Target, a STAS/SEC14 domain-containing protein from Bacteroidota: MMYQILDLPPNMIGFKAEWKVTKKDFEEVVIPCVEKHVEKMGQINYMLVLKTSVKNFTFFAWIKDALMGLKHLTKWNRAAIVSDSKLVKFFTMIFSILIPGEFRAFSHSDLKLAITWVSKGILI

Starting binder, a minibinder of 92 residues: SVEEEIAAIRRELEGLRRYVERLDEEVRRLRGEGLDADEAEKIVRKLKLLFELYEEFEKVLDLEDAKIVLEAARRGVRMLEERIERARRRKQ

Folding the sequences together gives this model.
């Protein structure tokens, strides 16, 4: 299940992934919202909060494919992935090399830091 | 076979890791010559971390995961080469 997080700074867009997450969730929920956001804001300031257990890289293979399908790949500015998983941190590093923009992983305890960094570019 | 493909990827990643060590020496020479090496140094740090994480997770990566890691390593190396070349041209 994926749904948009409300109550975020207007220059960013965020989603929560709970329970079972599918490629369809990204194609039908995330991609349309991100494309609309970049058309309005001119860049992508993104946050994904992973509440699900991630056990392998297959999950990230379709995230990579979905992100590579965006019309505005060069518009990535900052992207935060919020998870306590070391595997997620590894995949975030991979994305930071493959995709232009700044990609960082944060623990769930650092959610407020993630929001501040995504919206303002500041780590306190 | 899948096992043969993973072994080939591992060998290429090790070759790239060694090459990055040589490129890191080149980046240090740019710094010693007073040239701007900031971006190249950042790429070197990312690549070293990528190789460290690959070693940590190697045994749980399937073939498709290993291919993604290799793609990232190859791209990072091309970016590093490009930054080094750019810095050299500014000296000229």
């Amino acid at each position: 299940m994926m749904y948009q997080i409300l109550d975020l700074p207007p220059n960013m867009i965020g989603f929560k992934a709970e329970w079972k997450v599918t490629k369809k969730d990204f194609e039908e929920v995330v991609i349309p919202c991100v494309e609309k956001h970049v058309e309005k804001m001119g860049q992508i300031n993104y946050m994904l909060v992973l509440k699900t257990s991630v056990k392998n890289f297959t999950f990230f293979a379709w995230i990579k494919d979905a992100l590579m399908g965006l019309k505005h790949l060069t518009k990535w500015n900052r992207a935060a992935i919020v998870s306590d998983s070391k595997l997620v941190k590894f995949f975030t590093m991979i994305f930071s090399i493959l995709i232009p923009g700044e990609f960082r992983a944060f623990s769930h305890s650092d959610l407020k830091l993630a929001i501040t960094w995504v919206s303002k570019g500041i780590l306190i | 076979s899948v096992e043969e493909e993973i072994a080939a990827i591992r060998r290429e990643l090790e070759g790239l890791r060694r090459y990055v060590e040589r490129l890191d020496e080149e980046v240090r020479r740019l710094r010693g010559e007073g040239l701007d090496a900031d971006e190249a140094e950042k790429i070197v740090r990312k690549l070293k971390l990528l190789f460290e994480l690959y070693e940590e997770f190697e045994k749980v990566l399937d073939l498709e995961d290993a291919k993604i890691v290799l793609e990232a390593a190859r791209r990072g190396v091309r970016m590093l080469e490009e930054r080094i070349e750019r810095a050299r041209r500014r000296k000229q």

No one has measured binding here; the structures and the effects of each substitution are all computed, as predicted by a structure prediction model.

The site on the target is formed by two stretches of chain. The first runs from Phe57 and Thr58 into a helix that carries Phe59, Phe60, Ala61 and Lys64. The second is a helix from Lys86 to Leu98, rich in hydrophobic side chains (Leu87, Phe90, Phe91, Met93, Ile94, Ile97, Leu98). The surface is therefore largely greasy and aromatic, with a lysine at two of its edges. The binder meets it with its second and third helices and the loop between them. In each step, substitutions are made to the best design so far, which at the outset is the starting design.

## Step 1: positions 46, 50, 54 and 65

Four substitutions are made together: lysine 46 to phenylalanine, leucine 50 to tryptophan, tyrosine 54 to methionine and aspartate 65 to methionine. In the binder, Lys46 lies against the target's Met93 and Ile97, Leu50 against Phe90, and Asp65 against Phe57, while Tyr54 only grazes Phe90. Following these four substitutions, this binder is predicted to bind the target much more weakly, and the starting design is kept. The model cannot place the variant reliably, so no new contacts can be read. The added bulk at position 50 may be hard to accommodate, but the four changes cannot be separated.

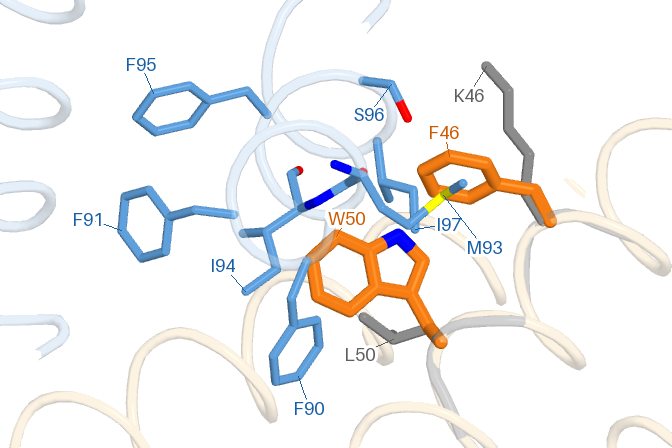
Binder substitutions leucine 50 to tryptophan and lysine 46 to phenylalanine, laid onto the earlier design's pose, with the old side chains in gray, the new ones in orange and target residues including Phe90, Met93 and Ile97 in blue. Each close-up shows one of several predicted models, with close polar atoms joined by dashes; the discussion ignores those that don't recur across predictions.

## Step 2: position 71

Glutamate 71 to glycine is the only substitution. The binder's Glu71, on the third helix, forms a salt bridge with the target's Lys64 and rests on Leu98. Carrying glycine 71, the binder will, by the model's prediction, attach to the target far less firmly, so glutamate stays. The predicted pose is too uncertain to show what replaces the old contacts. Glycine has no side chain, which probably leaves a gap between the helix and this part of the target.

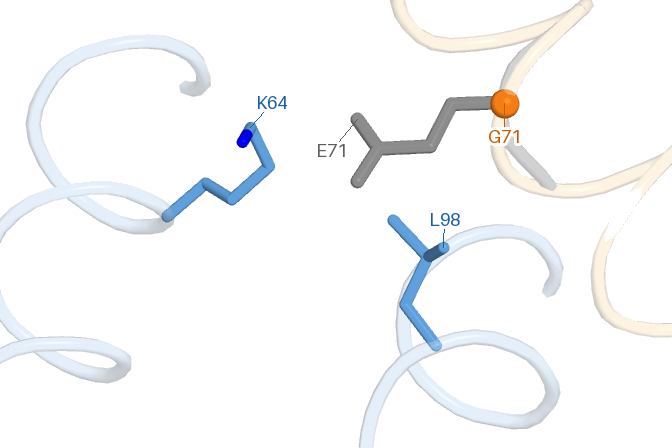
Binder substitution glutamate 71 to glycine, laid onto the earlier design's pose, beside the target's Lys64 and Leu98.

## Step 3: position 57

Phenylalanine 57 to arginine is made alone. The binder's Phe57, near the end of the second helix, sits among the target's Lys86, Leu87 and Phe90. The arginine 57 variant's predicted affinity probably sinks far below the running best, and the substitution is dropped. No trustworthy arrangement emerges for the new side chain. A likely reason is that a charged group replaces a hydrophobic ring in a largely hydrophobic pocket, and does so close to a lysine of the same charge.

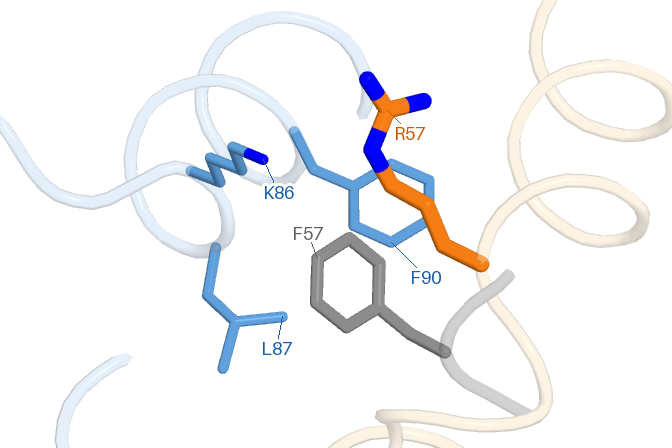
Binder substitution phenylalanine 57 to arginine, near the target's Lys86, Leu87 and Phe90.

## Step 4: positions 53 and 72

Leucine 53 to alanine is combined with alanine 72 to phenylalanine. The binder's Leu53 covers the target's Phe90, and the small Ala72 lies close to Ile97 and Leu98. Following this pair of substitutions, this binder is predicted to bind the target much more weakly, and neither is kept. The model gives no dependable pose for either new residue. The large ring at position 72 may lack room, though the loss of leucine 53 could also contribute.

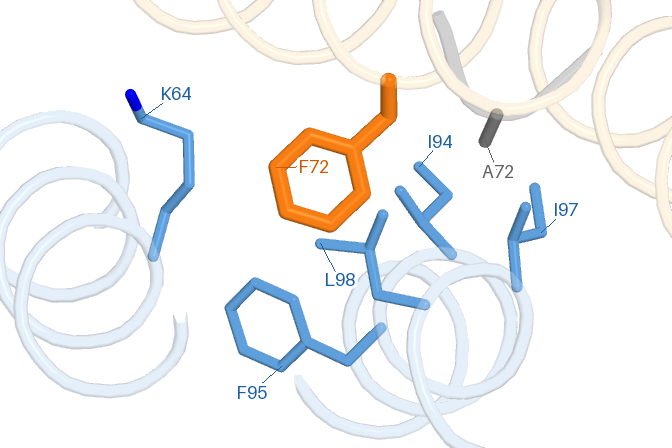
Binder substitution alanine 72 to phenylalanine, near the target's Ile94, Ile97 and Leu98.

## Step 5: positions 57 and 68

Phenylalanine 57 to glutamate is paired with isoleucine 68 to leucine. The binder's Phe57 touches the target's Lys86, Leu87 and Phe90; its Ile68, on the third helix, touches Ala61, Lys64 and Ile94. Carrying both substitutions, the binder is expected to attach to the target less firmly, and the best design so far is unchanged. Glu57 now reaches only Phe90, while Leu68 meets Lys64, Phe91 and Ile94. Elsewhere, the binder's Glu56 leaves Lys86, and Arg75 loses its hydrogen bond to the backbone of Ile97. Replacing an aromatic ring with a charged chain at position 57 is a plausible cause, but this step does not isolate it.

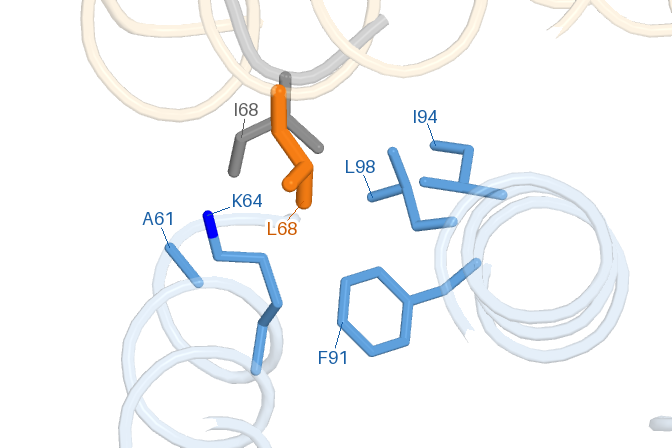
Binder substitution isoleucine 68 to leucine, near the target's Ala61, Lys64, Phe91 and Ile94.

## Step 6: position 71

Glutamate 71 to tyrosine returns to the binder residue that pairs with the target's Lys64 and rests on Leu98. The tyrosine 71 variant's predicted affinity probably sinks far below the running best, so glutamate remains. Again the model settles on no reliable interface. Tyrosine puts a broad, uncharged ring where a slim, charged chain had been, and it may fit poorly beside Lys64.

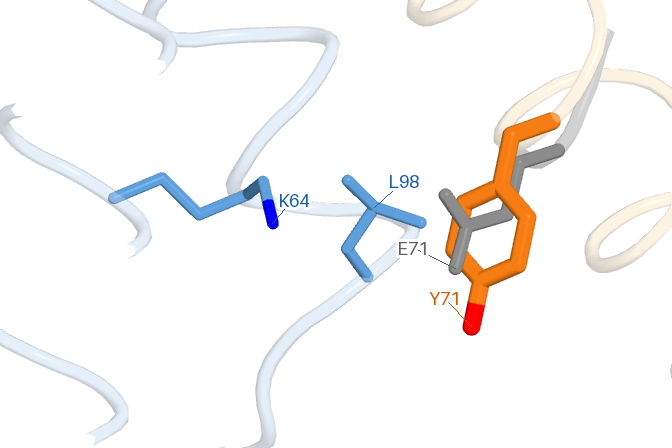
Binder substitution glutamate 71 to tyrosine, near the target's Lys64 and Leu98.

## Step 7: positions 71 and 72

Glutamate 71 to aspartate is combined with alanine 72 to glutamate. The first residue holds the salt bridge to the target's Lys64; the second nestles against Ile97 and Leu98. Following these substitutions, this binder is predicted to bind the target much more weakly, and both are discarded. The new side chains cannot be located with confidence. One possible reason is that glutamate 72 brings both bulk and charge to a hydrophobic spot, although the shorter acid at position 71 may matter too.

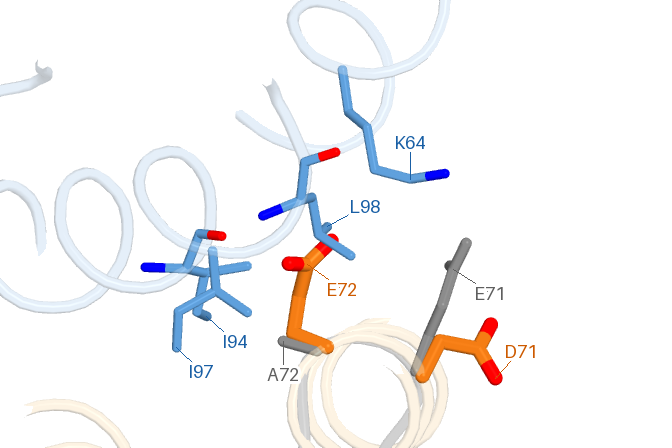
Binder substitutions alanine 72 to glutamate and glutamate 71 to aspartate, laid onto the earlier design's pose, near the target's Lys64, Ile97 and Leu98.

## Step 8: position 72

Alanine 72 to tryptophan stands alone, at the same small residue facing the target's Ile97 and Leu98. Carrying tryptophan 72, the binder will, according to the prediction, attach to the target far less firmly, and alanine is retained. The interface cannot be modelled reliably. With no second substitution to share the blame, the size of tryptophan is the likeliest obstacle.

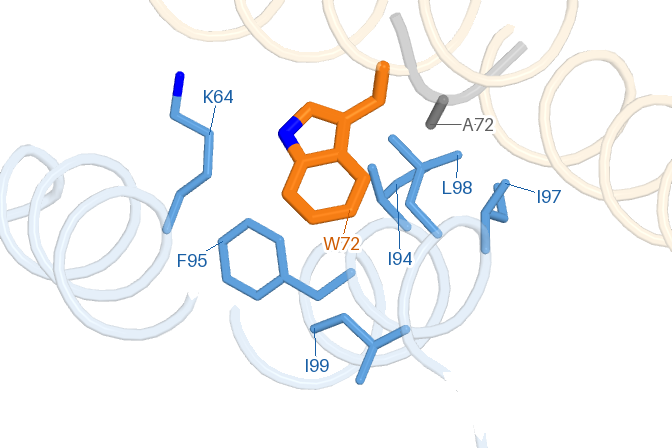
Binder substitution alanine 72 to tryptophan, near the target's Ile94, Ile97 and Leu98.

## Step 9: position 76

Glycine 76 to tryptophan is made alone, one turn further along the third helix. The binder's Gly76 only grazes the target's Ile97. The tryptophan 76 variant's predicted affinity probably sinks below the running best, and glycine is kept. Yet the new ring does find partners, lying against Met93 and Ile97, while the binder's Lys46 gives up its contact with Met93. The bulky ring may simply crowd its neighbours; the contact gained does not translate into a better prediction.

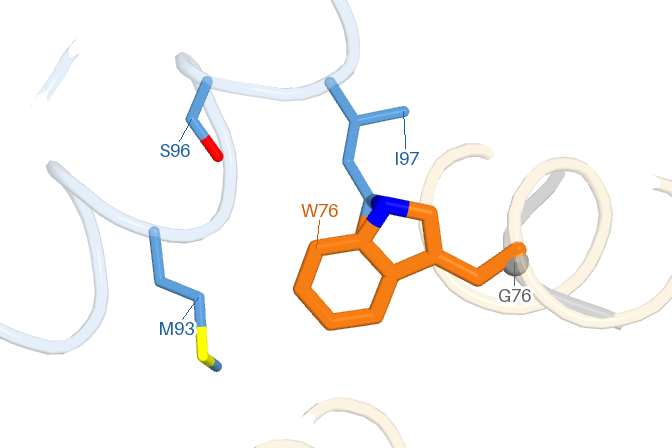
Binder substitution glycine 76 to tryptophan, with the old binder laid onto the new pose, near the target's Met93 and Ile97.

## Step 10: positions 72 and 83

Alanine 72 to glycine is made with arginine 83 to lysine. The binder's Ala72 touches the target's Ile97 and Leu98, whereas Arg83 has no steady contact with the target. Following this pair of substitutions, this binder is predicted to bind the target more strongly, and both are carried forward. Gly72 only skims Ile94, Ile97 and Leu98, and Lys83 remains clear of the target. Nearby, the binder's Val60 now meets the target's Phe57, and Leu61 and Asp65 meet Phe91, though Leu61 leaves Phe57. Glycine may let the helix sit closer, but the step does not separate the two substitutions.

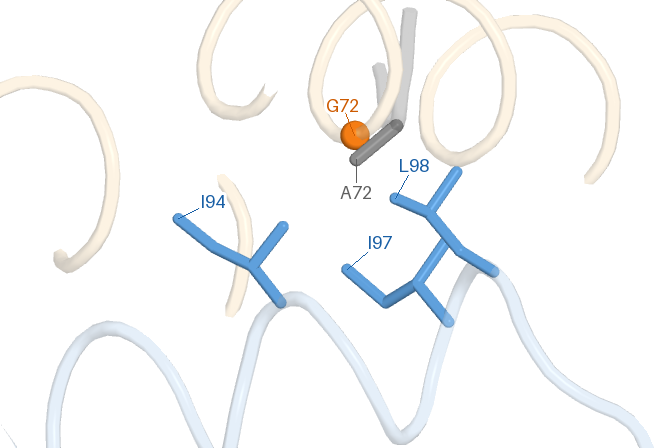
Binder substitution alanine 72 to glycine, near the target's Ile94, Ile97 and Leu98.

## Step 11: positions 65, 69, 71 and 76

Four substitutions on the third helix come together: aspartate 65 to asparagine, valine 69 to isoleucine, glutamate 71 to leucine and glycine 76 to tyrosine. In the new best design, the binder's Asp65 touches the target's Phe57, Thr58, Phe60 and Phe91 and hydrogen-bonds to the backbone of Ala61. Val69 lies on Phe90, Phe91 and Ile94, Glu71 pairs with Lys64 and rests on Leu98, and Gly76 grazes Ile97. Carrying all four, the binder is predicted to attach to the target far less firmly, and none is kept. Asn65 keeps only Phe91 and a hydrogen bond to the backbone of Phe57; Leu71 keeps Leu98 but not the salt bridge. Tyr76 gains Met93 and Ile97, while Lys46 loses both. The thinner contacts at position 65 may contribute, without being shown to be the cause.

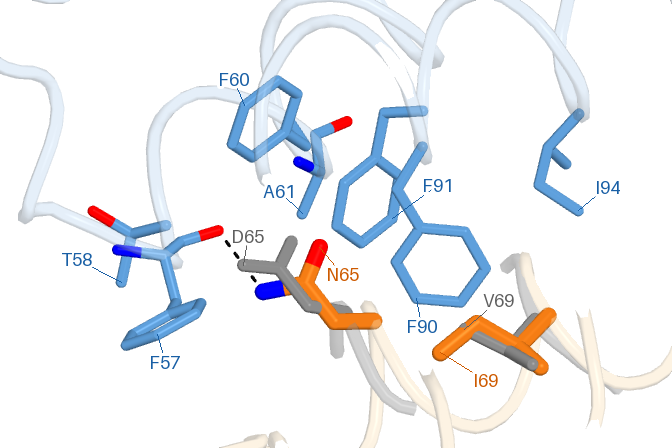
Binder substitutions aspartate 65 to asparagine and valine 69 to isoleucine, near the target's Phe57, Ala61, Phe90 and Phe91.

## Step 12: positions 46, 53, 56 and 62

The substitutions are lysine 46 to tyrosine, leucine 53 to asparagine, glutamate 56 to glutamine and aspartate 62 to asparagine. In the binder, Lys46 touches the target's Met93 and Ile97, Leu53 touches Phe90, and Glu56 forms a salt bridge with Lys86. Asp62, in the loop, touches Phe57 and Thr58 and hydrogen-bonds to the backbone of Thr58. The four-substitution variant's predicted affinity probably stays about level with the running best, which is therefore left as it was. Tyr46 and Asn53 keep their predecessors' contacts, Gln56 barely reaches Lys86, and Asn62 shifts its hydrogen bond to the backbone of Phe57. Losing the charge pair with Lys86 may cost little, unless another of the substitutions compensates for it.

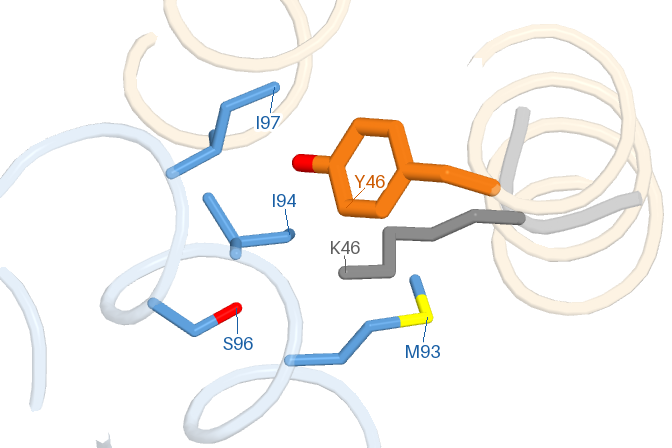
Binder substitution lysine 46 to tyrosine, near the target's Met93, Ser96 and Ile97.

## Step 13: position 60

Valine 60 to glutamate is a single substitution at the end of the second helix, where the binder's Val60 lies against the target's Phe57. Following glutamate 60, this binder is predicted to bind the target much more weakly, and valine stays. Glu60 hardly meets Phe57. A charged side chain is probably a poor match for an aromatic ring that had a hydrophobic partner.

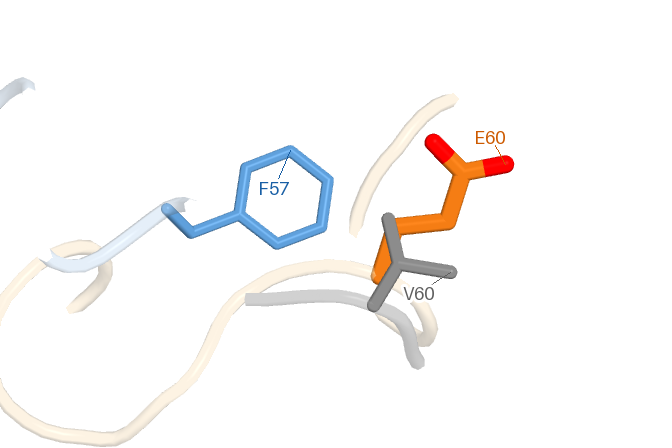
Binder substitution valine 60 to glutamate, near the target's Phe57.

## Step 14: positions 50, 53, 62 and 75

Leucine 50 to tryptophan, leucine 53 to isoleucine, aspartate 62 to tryptophan and arginine 75 to tyrosine are made together. The binder's Leu50 now lies on the target's Met93 and Leu53 on Phe90. Asp62 holds Phe57 and Thr58, and Arg75 rests on Ile97 and Leu98 with a hydrogen bond to the backbone of Ile97. Carrying these four, the binder will, the model predicts, attach to the target far less firmly, and all are dropped. No pose is reliable enough to interpret. Two added tryptophans may be too bulky for the interface, but the loss of Arg75 is an equally open explanation.

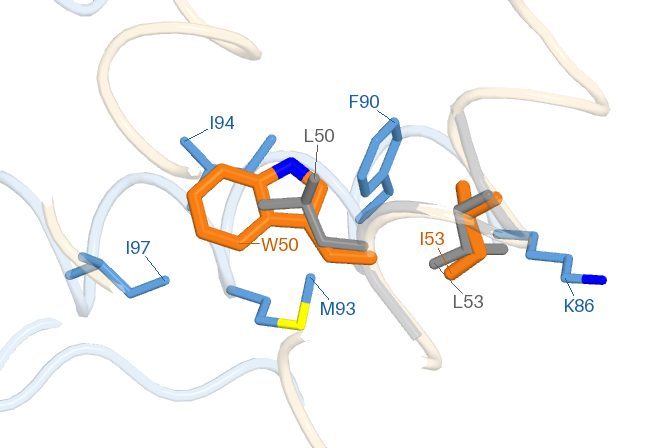
Binder substitutions leucine 50 to tryptophan and leucine 53 to isoleucine, laid onto the earlier design's pose, near the target's Phe90, Met93 and Ile97.

## Step 15: position 61

Leucine 61 to phenylalanine is made alone, in the loop between the helices, where the binder's Leu61 touches the target's Phe91. The phenylalanine 61 variant's predicted affinity probably sinks far below the running best, and leucine is retained. The model offers no firm position for the new ring. Both residues are hydrophobic, so the larger size and different shape of phenylalanine are the likelier difficulty.

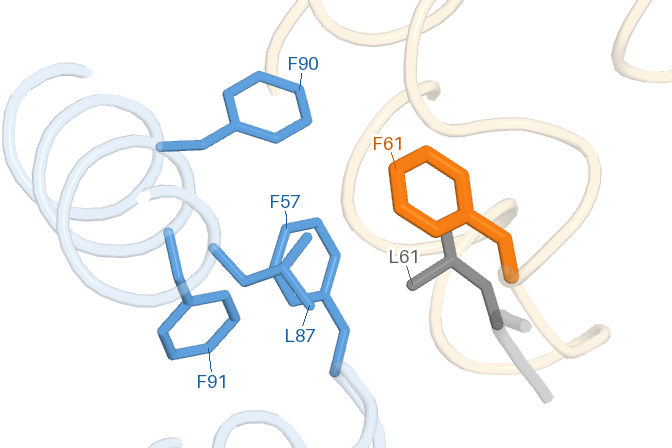
Binder substitution leucine 61 to phenylalanine, near the target's Phe57, Phe90 and Phe91.

## Step 16: positions 53, 62, 65 and 71

Four substitutions are combined: leucine 53 to glycine, aspartate 62 to proline, aspartate 65 to glutamate and glutamate 71 to lysine. The binder's Leu53 covers the target's Phe90, and Asp62 touches Phe57 and Thr58. Asp65 touches Phe57, Thr58, Phe60 and Phe91 and hydrogen-bonds to the backbone of Ala61, while Glu71 pairs with Lys64. Following this set, this binder is predicted to bind the target more strongly, and all four are carried forward. Glu65 adds contact with Ala61 and hydrogen-bonds to the backbone of both Phe60 and Ala61, perhaps because its chain is longer. Gly53 barely meets Phe90, Pro62 keeps only Phe57, and Lys46, Leu49 and Leu50 all leave Met93. Lys71 sets like charge beside Lys64, and the contacts do not explain why that is tolerated.

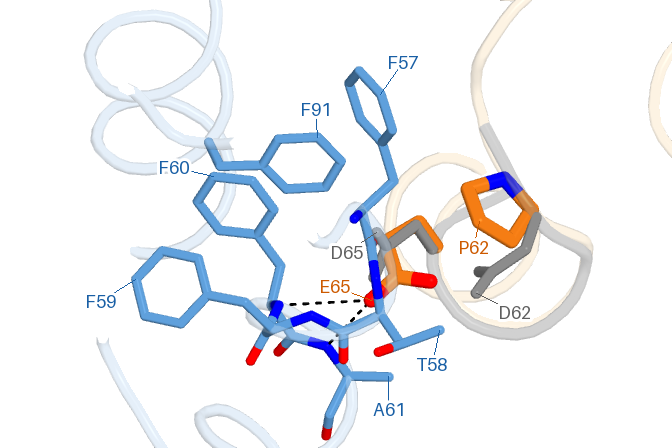
Binder substitutions aspartate 65 to glutamate and aspartate 62 to proline, near the target's Phe57, Thr58, Phe60 and Ala61.

## Step 17: position 68

Isoleucine 68 to leucine is now tried without a companion. The binder's Ile68 touches the target's Phe60, Ala61, Lys64 and Phe91. Carrying leucine 68, the binder is predicted to attach to the target more firmly, and the substitution is carried forward. Leu68 keeps Phe60, Lys64 and Phe91 and exchanges Ala61 for Leu98, while the salt bridge between the binder's Glu56 and Lys86 disappears. The two side chains are equally large, so the different branching of leucine may suit this surface better.

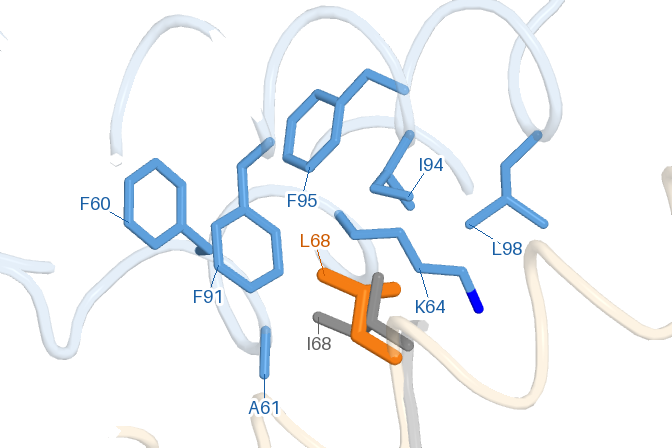
Binder substitution isoleucine 68 to leucine, near the target's Phe60, Lys64, Phe91 and Leu98.

## Step 18: positions 54, 61, 65 and 72

Tyrosine 54 to phenylalanine, leucine 61 to tyrosine, glutamate 65 to isoleucine and glycine 72 to proline are made together. The binder's Tyr54 grazes the target's Phe90, and Leu61 touches Phe91. Glu65 touches Thr58, Phe60 and Phe91 with hydrogen bonds to the backbone of Phe60 and Ala61, and Gly72 skims Ile94, Ile97 and Leu98. The four-substitution variant's predicted affinity probably sinks far below the running best, and none is kept. Tyr61 moves to Phe57, Ile65 to Phe57 and Phe90, and Pro72 rests on Ile94 and Leu98, while Leu68 loses Phe60 and Lys64. Isoleucine's side chain cannot form hydrogen bonds, which may account for part of the loss.

## Step 19: positions 54 and 65

Tyrosine 54 to histidine is paired with glutamate 65 to glutamine. The binder's Tyr54 still only grazes the target's Phe90, and Glu65 holds Thr58, Phe60, Phe91 and the backbone of Phe60 and Ala61. Following both substitutions, this binder is predicted to bind the target more weakly, and the best design so far stands. His54 touches no more than tyrosine did, while Gln65 keeps Phe91 alone. Glutamine is as long as glutamate but uncharged, so the missing negative charge may matter here.

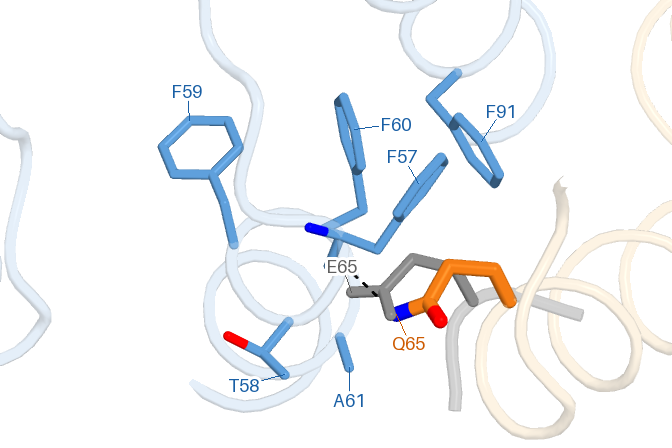
Binder substitution glutamate 65 to glutamine, near the target's Thr58, Phe60, Ala61 and Phe91.

## The best design overall

The best design is the one reached at step 17, with glycine 53, proline 62, glutamate 65, leucine 68, lysine 71, glycine 72 and lysine 83. It is predicted to bind far more strongly than the starting design, through an interface modelled with confidence: SVEEEIAAIRRELEGLRRYVERLDEEVRRLRGEGLDADEAEKIVRKLKLLFEGYEEFEKVLPLEEAKLVLKGARRGVRMLEEKIERARRRKQ

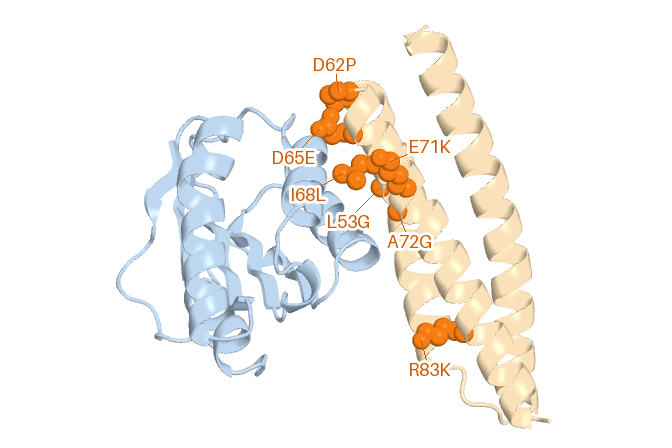
The whole final complex, with the target in pale blue, the binder in pale orange and the side chains that differ from the start as orange spheres.

## What this target wants from a binder

The predictions favor a hydrophobic core with closely matched shapes. At position 57 of the binder, an aromatic ring among the target's Lys86, Leu87 and Phe90 is preferred: arginine alone is much worse, and glutamate, in company, is worse. Valine 60 should stay uncharged, and leucine 61 should not become phenylalanine. Leucine is favored over isoleucine at position 68, where it was tested alone.

Position 65 seems to want a long, negatively charged side chain that hydrogen-bonds to the target's backbone at Phe60 and Ala61. Glutamate appears in the best design, while methionine, asparagine, isoleucine and glutamine all sit in weaker variants, though never alone. Arginine 75 makes a similar hydrogen bond at Ile97 and is best left in place; its one replacement came with three others.

The third helix needs to stay slim where it passes Ile97 and Leu98. Tryptophan at position 72 is much worse by itself, and glycine is present in the best design. At position 76, tryptophan adds contacts yet lowers the prediction, so more contact is not a goal in itself.

Salt bridges to the target's lysines look less decisive than they first appear. The one between Glu56 and Lys86 is lost in a step that improves the prediction. At position 71, glycine and tyrosine each fail alone, yet lysine is accepted among other substitutions, so a long, charged chain may matter more there than its sign. Leucine 53 also appears replaceable, since glycine and asparagine occur in variants that hold or gain ground. The separate effects of positions 46, 50, 54, 62 and 83 remain unresolved.